Student: The target is the DUF4352 domain-containing protein from Hydrogenibacillus schlegelii: MMKRWKWVMTIASLAFVLPACSTLSDRVGPSHDQATQTEAEQGSQAEPQAGTAENRPDKENRSATAPTKKPPSKGKRQFPYTLDLDLQQSHPNGSTVTLHKLTADEKYIKIEFEAVQSAGTTLLSRSWNDVKYKPSLIDDTGFAYKYIDPAKNQDLRIDRGQMLSGTLVFYGKLKDEAKTLTLTFNKEYEYEKDSNSTWNPYYQFTIDLSN

The starting antibody Fv is: VH: EVQLVESGGGLIQPGGSLRLSCVVSGFTVSTRPISWIRQAPGKGLEWVSVIFPGGFTVYADSVKGRFTISRDSSQNTLYLQMNSLRAEDTAVYYCARLSILRGAWGQGTLVTVSS VL: DIQMTQSPSPLSASVGDRVTITCQASQDISKQLNWYQQKPGKAPKLLIHDASNLQAGVPSRFSGSGSGTDFTFTISSLQPEDIATYYCQQRYSIKVTFGGGTKVEIK

Modelled complex:
Amino acid sequence: MMKRWKWVMTIASLAFVLPACSTLSDRVGPSHDQATQTEAEQGSQAEPQAGTAENRPDKENRSATAPTKKPPSKGKRQFPYTLDLDLQQSHPNGSTVTLHKLTADEKYIKIEFEAVQSAGTTLLSRSWNDVKYKPSLIDDTGFAYKYIDPAKNQDLRIDRGQMLSGTLVFYGKLKDEAKTLTLTFNKEYEYEKDSNSTWNPYYQFTIDLSN
Amino acid sequence: EVQLVESGGGLIQPGGSLRLSCVVSGFTVSTRPISWIRQAPGKGLEWVSVIFPGGFTVYADSVKGRFTISRDSSQNTLYLQMNSLRAEDTAVYYCARLSILRGAWGQGTLVTVSS
Amino acid sequence: DIQMTQSPSPLSASVGDRVTITCQASQDISKQLNWYQQKPGKAPKLLIHDASNLQAGVPSRFSGSGSGTDFTFTISSLQPEDIATYYCQQRYSIKVTFGGGTKVEIK
């Protein structure tokens, strides 16, 4: 993508221009999925559990990793590395993201996920050639793994009543000394994290690699 | 281990009401989407309803307005309240966690709607 | 709603035969198509998710392929324990739907 205003680099004007202003008209979604009937607002009030963008798994959700071997020596990781995640967060905009499994080899880190949207539209990435609008994966040593766009649906778009299944792919060998990974969606839109009408729900997951 | 056990099925007349229960173990009922799926005798599978962790619910058109899905986290139980029952609601009803990872189905409970 | 059309139904085959079941969606569902096996008197069991990914513990003779609207489920060499009804399921919409089922029998 071409630099719009090369001398306006520290100002987050990019973040304001696209998502907040005009997309509201798209939400007038007259002919979205039939899942429009406000199931969320009914008296079927399962106690609202704080909307629960809690990135910490509860005990029942703790994945039992079953790698056939533990890492053989301090700081050395055996590949392929596989970890069950079973992490889930919801956002006030009506979306939910679930991470299922992480698999890493000598070149790539892959994260299987699902997402659902009940009330509006969600974009978890952008097809734009600008890395700051892509999913971000950074380990606790500060190393950033490079996101690889999928062949289709590069915005990771989910419309009302839709589910999305996919795999996030990051280039880079998972560092032996890394103890956690942080996966962030919509990093540039954290200021909208509490918006029930945003298309750009902020999500941050912490993945513990202690094995 | 994830397990789901349905109960509450039986014989009911058209227009009647019935409440099915699904006791969940191995996870907390409010932390994952859980669905009701039914299967009429000799027929295929039909999705009925789902409830999501945030509490929003979705229904098949054939049951919307008559059936209500709910849950009680203190008893770790999912419910399906079925009102205005019709002969075509006759089926084995399953509760299921349709997750790609650690999904599970109950064994089902039979509901027969007949005069 | 997304309609799923499954064929053939029923299907008879001999032990060792290659079995192929097809499923067609009424609209593009990407790869968001699952395959279930149901034995008589039992609940369905998920075999394949997202068109081609085998669940853990599922024998390698089972496979799936496809994207968009057309999907295929294959048993490379039918075994006696594979007698069951097989269902496809789309998971593109929150309102999931199943195919009509394919009952596989030994000839």

Tutor: All structures and binding changes here are computed predictions, not laboratory measurements.

Student: Numbering each chain sequentially, light-chain (LC) Arg91 forms a salt bridge with target Glu114. What does LC Arg91Phe do to engagement?

Tutor: Probably much weaker engagement. No reliable binding arrangement emerges. Phenylalanine cannot pair with a carboxylate, so the lost charge is a likely cause. The starting design remains the incumbent, our best so far.

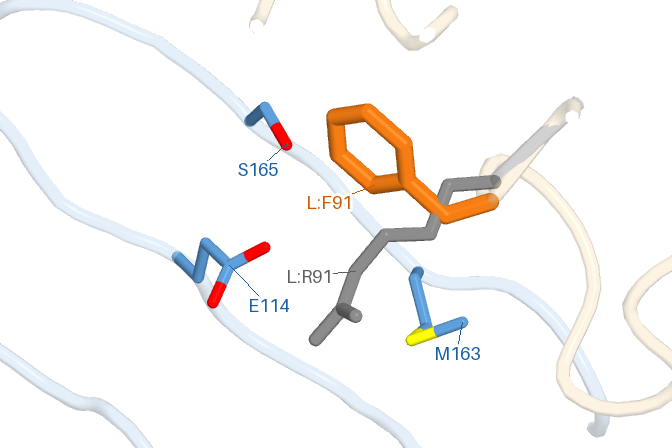
LC Arg91Phe near target Glu114, Met163 and Ser165, with the old side chain gray, the new one orange and target residues blue. Dashes in these pictures mark polar contacts in a single prediction; some don't hold up in repeat predictions, and the text doesn't count them.

Student: Heavy-chain (HC) Phe56 rests against target Ser118. Gain, loss or no change from HC Phe56Tyr?

Tutor: No predicted change, so Phe56 stays. The antibody sits differently, but tyrosine still meets Ser118. The shared ring seems to do the work.

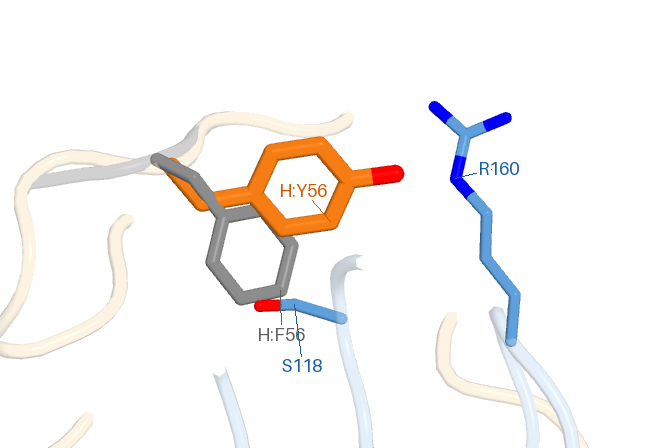
HC Phe56Tyr with target Ser118 and Arg160.

Student: HC Phe52 leans on target Val116. True or false: HC Phe52Leu is predicted to bind less tightly than the incumbent.

Tutor: False; it is predicted to bind more tightly and becomes the incumbent. Leucine only grazes target Val116 and Ser118, so its contacts don't explain the gain. Perhaps a smaller side chain lets the antibody settle better.

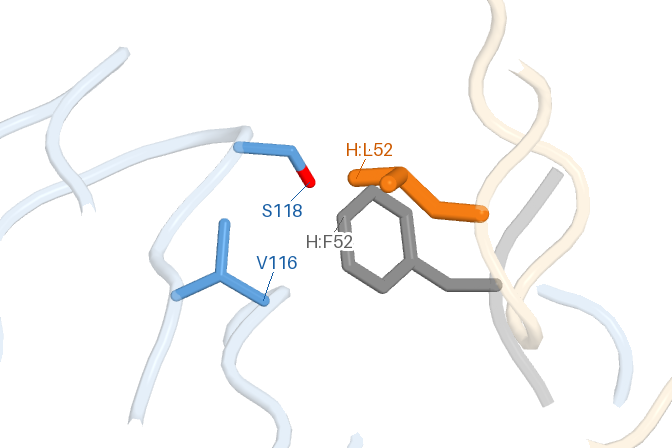
HC Phe52Leu with target Val116 and Ser118.

Student: HC Arg102 makes a salt bridge to target Asp86. Would HC Arg102Phe be preferred over the incumbent?

Tutor: No, the incumbent is predicted to bind better. The variant sits differently, and phenylalanine finds no lasting contact. This acidic spot probably needs a positive partner.

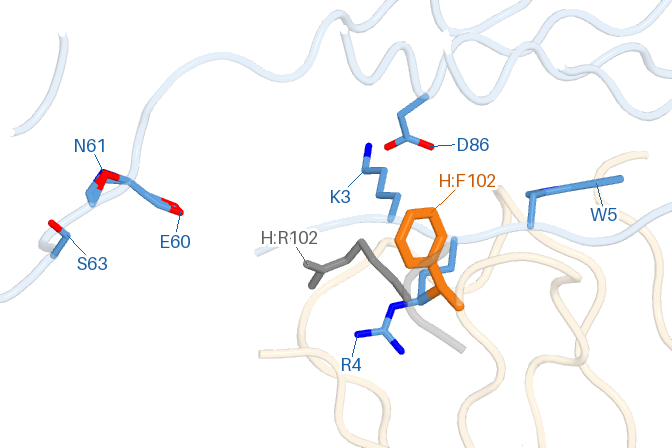
HC Arg102Phe with target residues including Glu60, Asn61 and Asp86.

Student: HC Leu101 lies against target Asp84, Asp86 and His100. What should I expect from HC Leu101Thr?

Tutor: Probably no change in engagement, so Leu101 stays. Threonine touches His100 and hydrogen-bonds to it, which may offset the lost packing on the aspartates. LC Gln32 also slips off target Ser165.

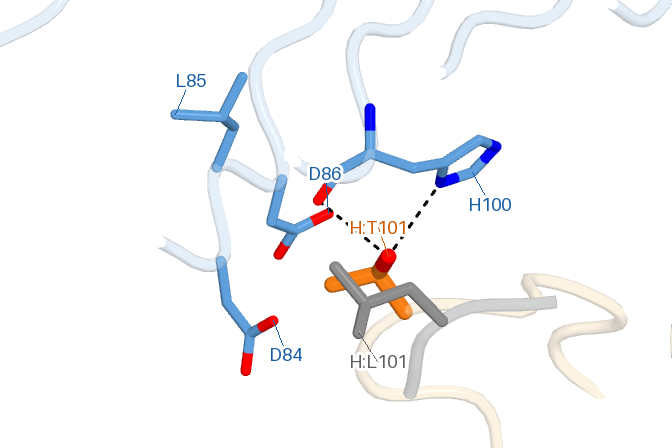
HC Leu101Thr with target Asp84, Leu85, Asp86 and His100.

Student: LC Gln32 hydrogen-bonds to the backbone of target Met163 and touches Leu164 and Ser165. Gain, loss or no change from LC Gln32Val?

Tutor: A large predicted loss, with no dependable placement on the target. Valine is shorter and has no amide, so it presumably cannot replace the bond to that strand.

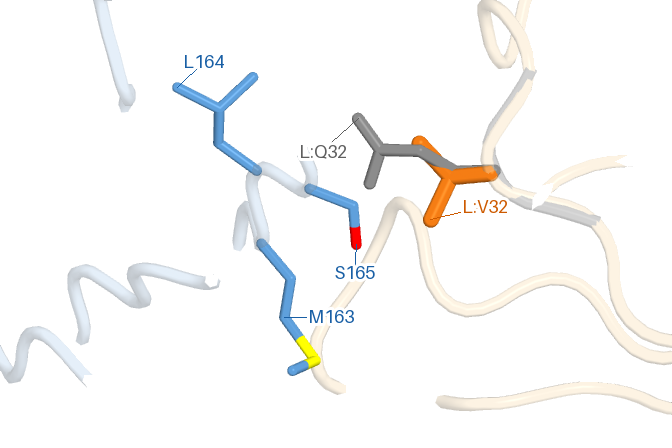
LC Gln32Val with target Met163, Leu164 and Ser165.

Student: LC Tyr92 packs against target Gln162 and shares a backbone hydrogen bond with Met163. True or false: LC Tyr92Leu weakens predicted binding.

Tutor: True, and by a lot. The backbone bond survives, but the Gln162 contact goes. LC Gln32 also loses target Leu164 and Ser165, and HC Leu101 loses target Asp84. Tyrosine's broad ring may help seat its neighbors.

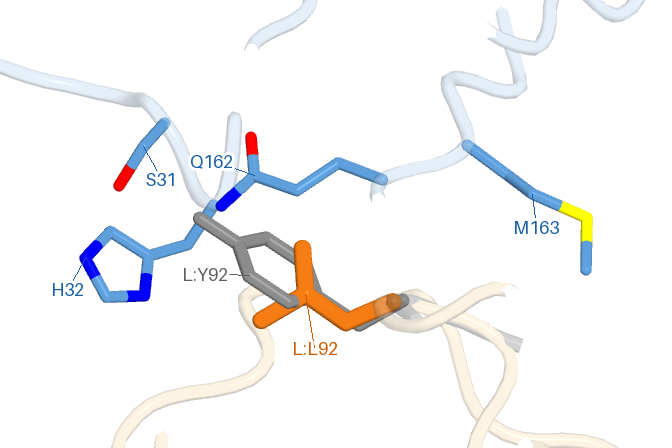
LC Tyr92Leu with target Ser31, His32, Gln162 and Met163.

Student: Would LC Tyr92His, with another ring beside target Gln162, be preferred over the incumbent?

Tutor: No, predicted binding falls, though less than with leucine. Histidine keeps the backbone bond but misses Gln162, and LC Gln32 again loses its packing. New contacts, including a hydrogen bond from LC Ser93 to the backbone of target Gly161, don't compensate. The smaller ring seems only a partial substitute.

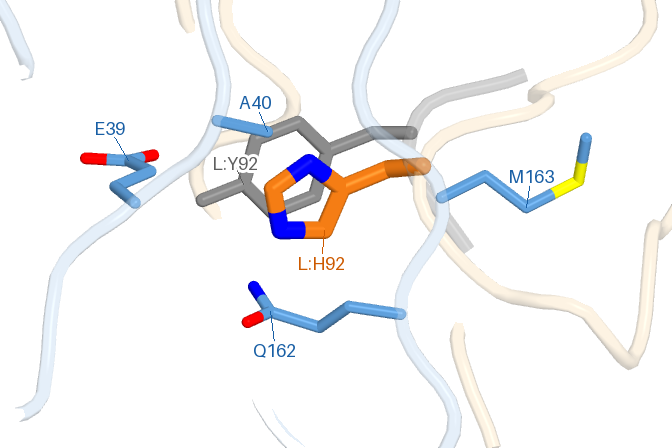
LC Tyr92His with target Glu39, Ala40, Gln162 and Met163.

Student: LC Ile94 nestles against target Val116, Ser118 and Gly161, with a backbone hydrogen bond to Gly161. Predict the consequence of LC Ile94His.

Tutor: Probably far weaker engagement. The model cannot place this variant with confidence. A flat, polar ring likely fits poorly where a branched hydrocarbon covered the valine.

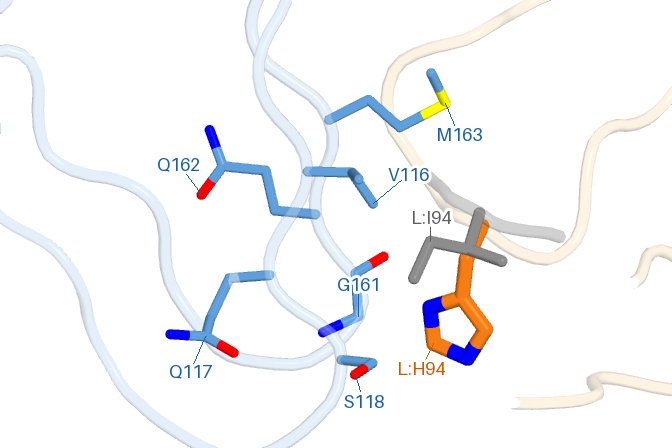
LC Ile94His with target residues including Val116, Ser118 and Gly161.

Student: With HC Leu52 now in place, HC Phe56 still touches target Ser118. Gain, loss or no change from HC Phe56Tyr here?

Tutor: No predicted change, and the incumbent stands. Tyrosine keeps the Ser118 contact, while LC Gln32 loses target Ser165. The hydroxyl appears to add nothing useful.

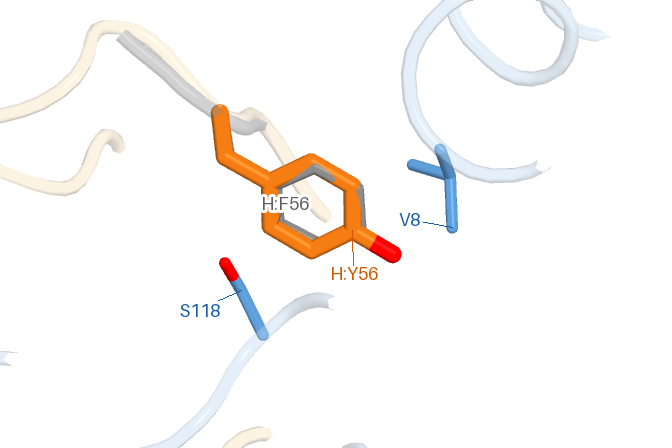
HC Phe56Tyr with target Val8 and Ser118.

Student: Back to HC Arg102 and its salt bridge with target Asp86. True or false: HC Arg102Tyr is expected to bind less tightly.

Tutor: True, predicted binding is weaker. Tyrosine touches target Asn61 instead, and HC Leu101 loses target Asp84. Both aromatic replacements falling short suggests that charge matters here and a hydroxyl cannot stand in for it.

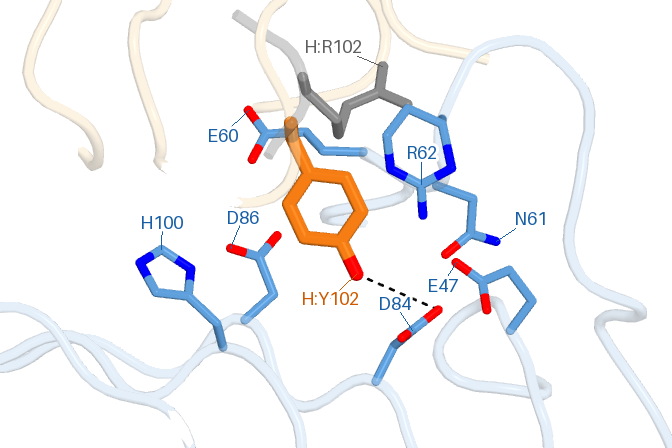
HC Arg102Tyr with target residues including Asn61, Asp84 and Asp86.

Student: HC Gly54 has no consistent contact with the target. Would HC Gly54Leu be preferred over the incumbent?

Tutor: Yes, it is predicted to bind better and becomes the incumbent. Leucine reaches target Ser90 and Gly94, although LC Gln32 lets go of target Ser165. Those small residues probably leave room for a larger side chain to bury unused surface.

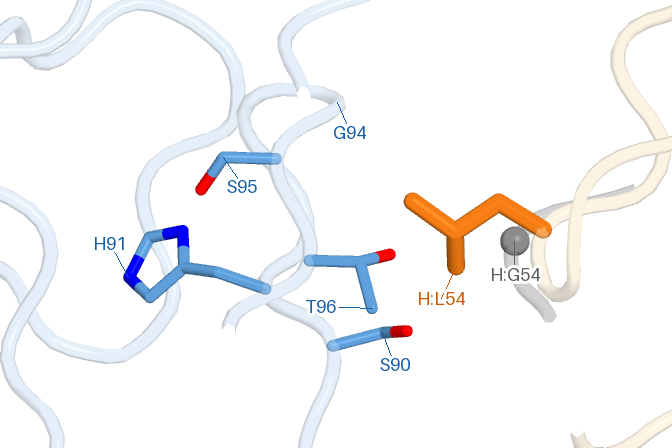
HC Gly54Leu with target Ser90, His91, Gly94, Ser95 and Thr96.

Student: LC Ser93 only brushes target Gly161, Gln162 and Met163. What follows from LC Ser93Thr?

Tutor: Probably no change in engagement, so Ser93 stays. Threonine skims the same residues, and its extra methyl apparently finds little to bury.

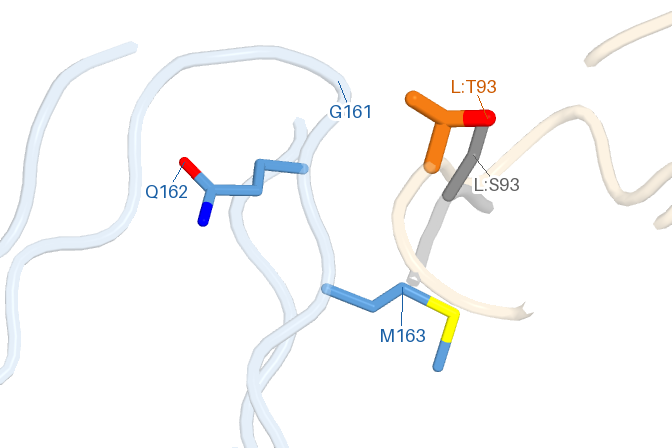
LC Ser93Thr with target Gly161, Gln162 and Met163.

Student: LC Gln32 still bonds to the backbone of target Met163 and touches Leu164. Gain, loss or no change from LC Gln32Phe?

Tutor: A large predicted loss, with no trustworthy complex. Small valine and bulky phenylalanine fare alike, which points to the missing hydrogen bond more than to size.

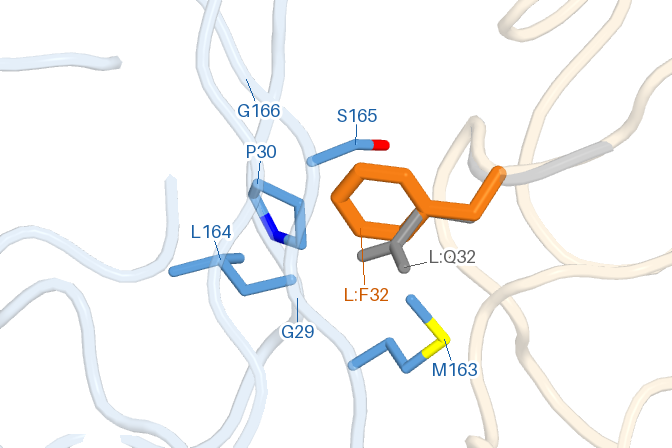
LC Gln32Phe with target residues including Met163, Leu164 and Ser165.

Student: LC Asp50 hydrogen-bonds to target Ser165. True or false: LC Asp50Ser lowers predicted affinity.

Tutor: True, it is predicted to bind less tightly. Serine holds no stable contact, and LC Gln32 returning to Ser165 doesn't make up for it. Serine may be too short, or a poorer acceptor than the carboxylate.

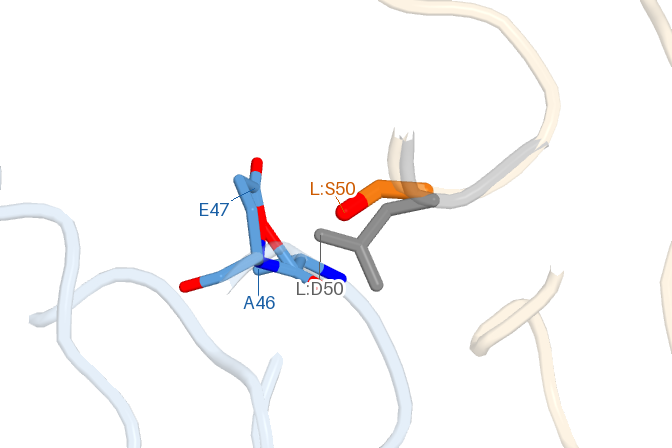
LC Asp50Ser with target Ala46 and Glu47.

Student: In this incumbent, HC Phe56 covers target Ser118 and Ala119. Would HC Phe56Tyr be preferred now?

Tutor: No; neither is predicted to bind better, so Phe56 stays. Tyrosine keeps those contacts and adds target Leu24 without evident benefit. Either ring seems to serve.

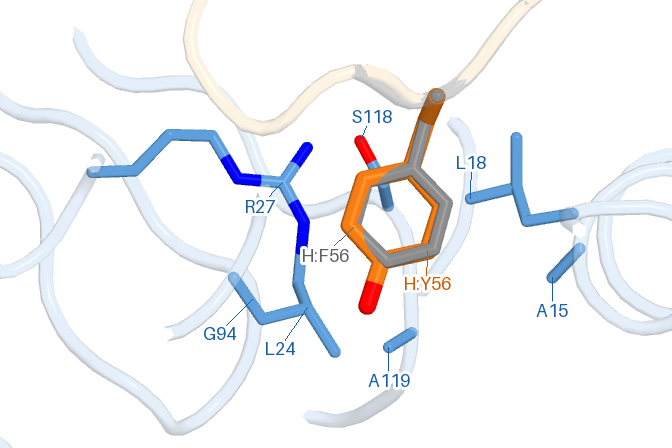
HC Phe56Tyr with target residues including Leu24, Ser118 and Ala119.

Student: HC Leu101 still sits against target Asp84, Asp86 and His100. Predict the consequence of HC Leu101Gly.

Tutor: Probably weaker engagement. Glycine makes no lasting contact. HC Arg97 loses its salt bridge to Asp86, and HC Arg32 loses its bond to that residue's backbone and its packing on target Gln88. Fresh contacts from HC Leu52, Pro53 and Ile100 don't compensate. Since threonine was tolerated, the loop may simply need a side chain to brace it near His100.

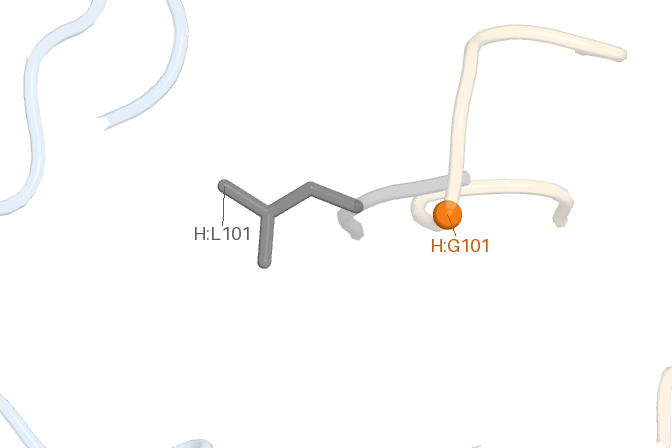
Close-up of HC Leu101Gly, with no target residue near enough to be drawn.

Student: Which design comes out best overall?

Tutor: The one carrying HC Phe52Leu + Gly54Leu, which has a confidently modelled interface and is predicted to bind better than the start: VH: EVQLVESGGGLIQPGGSLRLSCVVSGFTVSTRPISWIRQAPGKGLEWVSVILPLGFTVYADSVKGRFTISRDSSQNTLYLQMNSLRAEDTAVYYCARLSILRGAWGQGTLVTVSS VL: DIQMTQSPSPLSASVGDRVTITCQASQDISKQLNWYQQKPGKAPKLLIHDASNLQAGVPSRFSGSGSGTDFTFTISSLQPEDIATYYCQQRYSIKVTFGGGTKVEIK

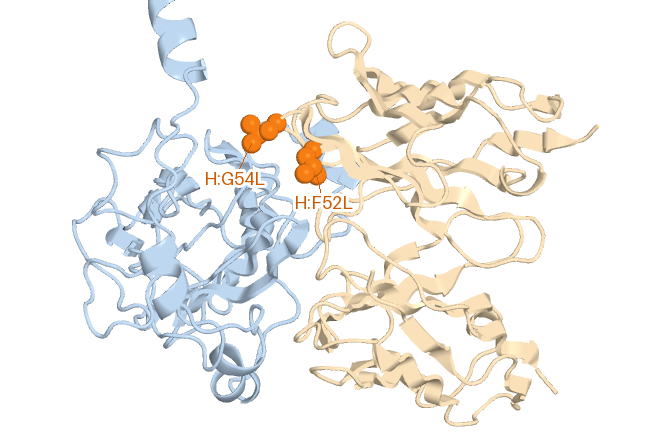
The final complex, with the target pale blue, the antibody pale orange and side chains that differ from the start as orange spheres.

Student: What does this target want from a binder?

Tutor: The predictions favor positive charges facing its acidic residues: LC Arg91 at target Glu114, and HC Arg102 at target Asp86, which the untested HC Arg32 and Arg97 also engage.

Along the target strand from Gly161 to Ser165, they favor hydrogen bonds backed by close packing. That means LC Gln32's amide at the Met163 backbone, LC Asp50's carboxylate at Ser165, LC Tyr92's large ring on Gln162 and LC Ile94's branched hydrocarbon on Val116 and Gly161.

The predicted gains lie in the second HC binding loop, with leucine replacing the ring at HC 52 and reaching target Ser90 and Gly94 from HC 54. There is latitude for phenylalanine or tyrosine at HC 56, leucine or threonine at HC 101, and serine or threonine at LC 93.

They disfavor aromatics in place of LC Arg91 or HC Arg102, hydrophobic side chains at LC 32, histidine at LC 94, and shrinking LC Tyr92 or Asp50. Stripping HC 101 down to glycine is also best avoided.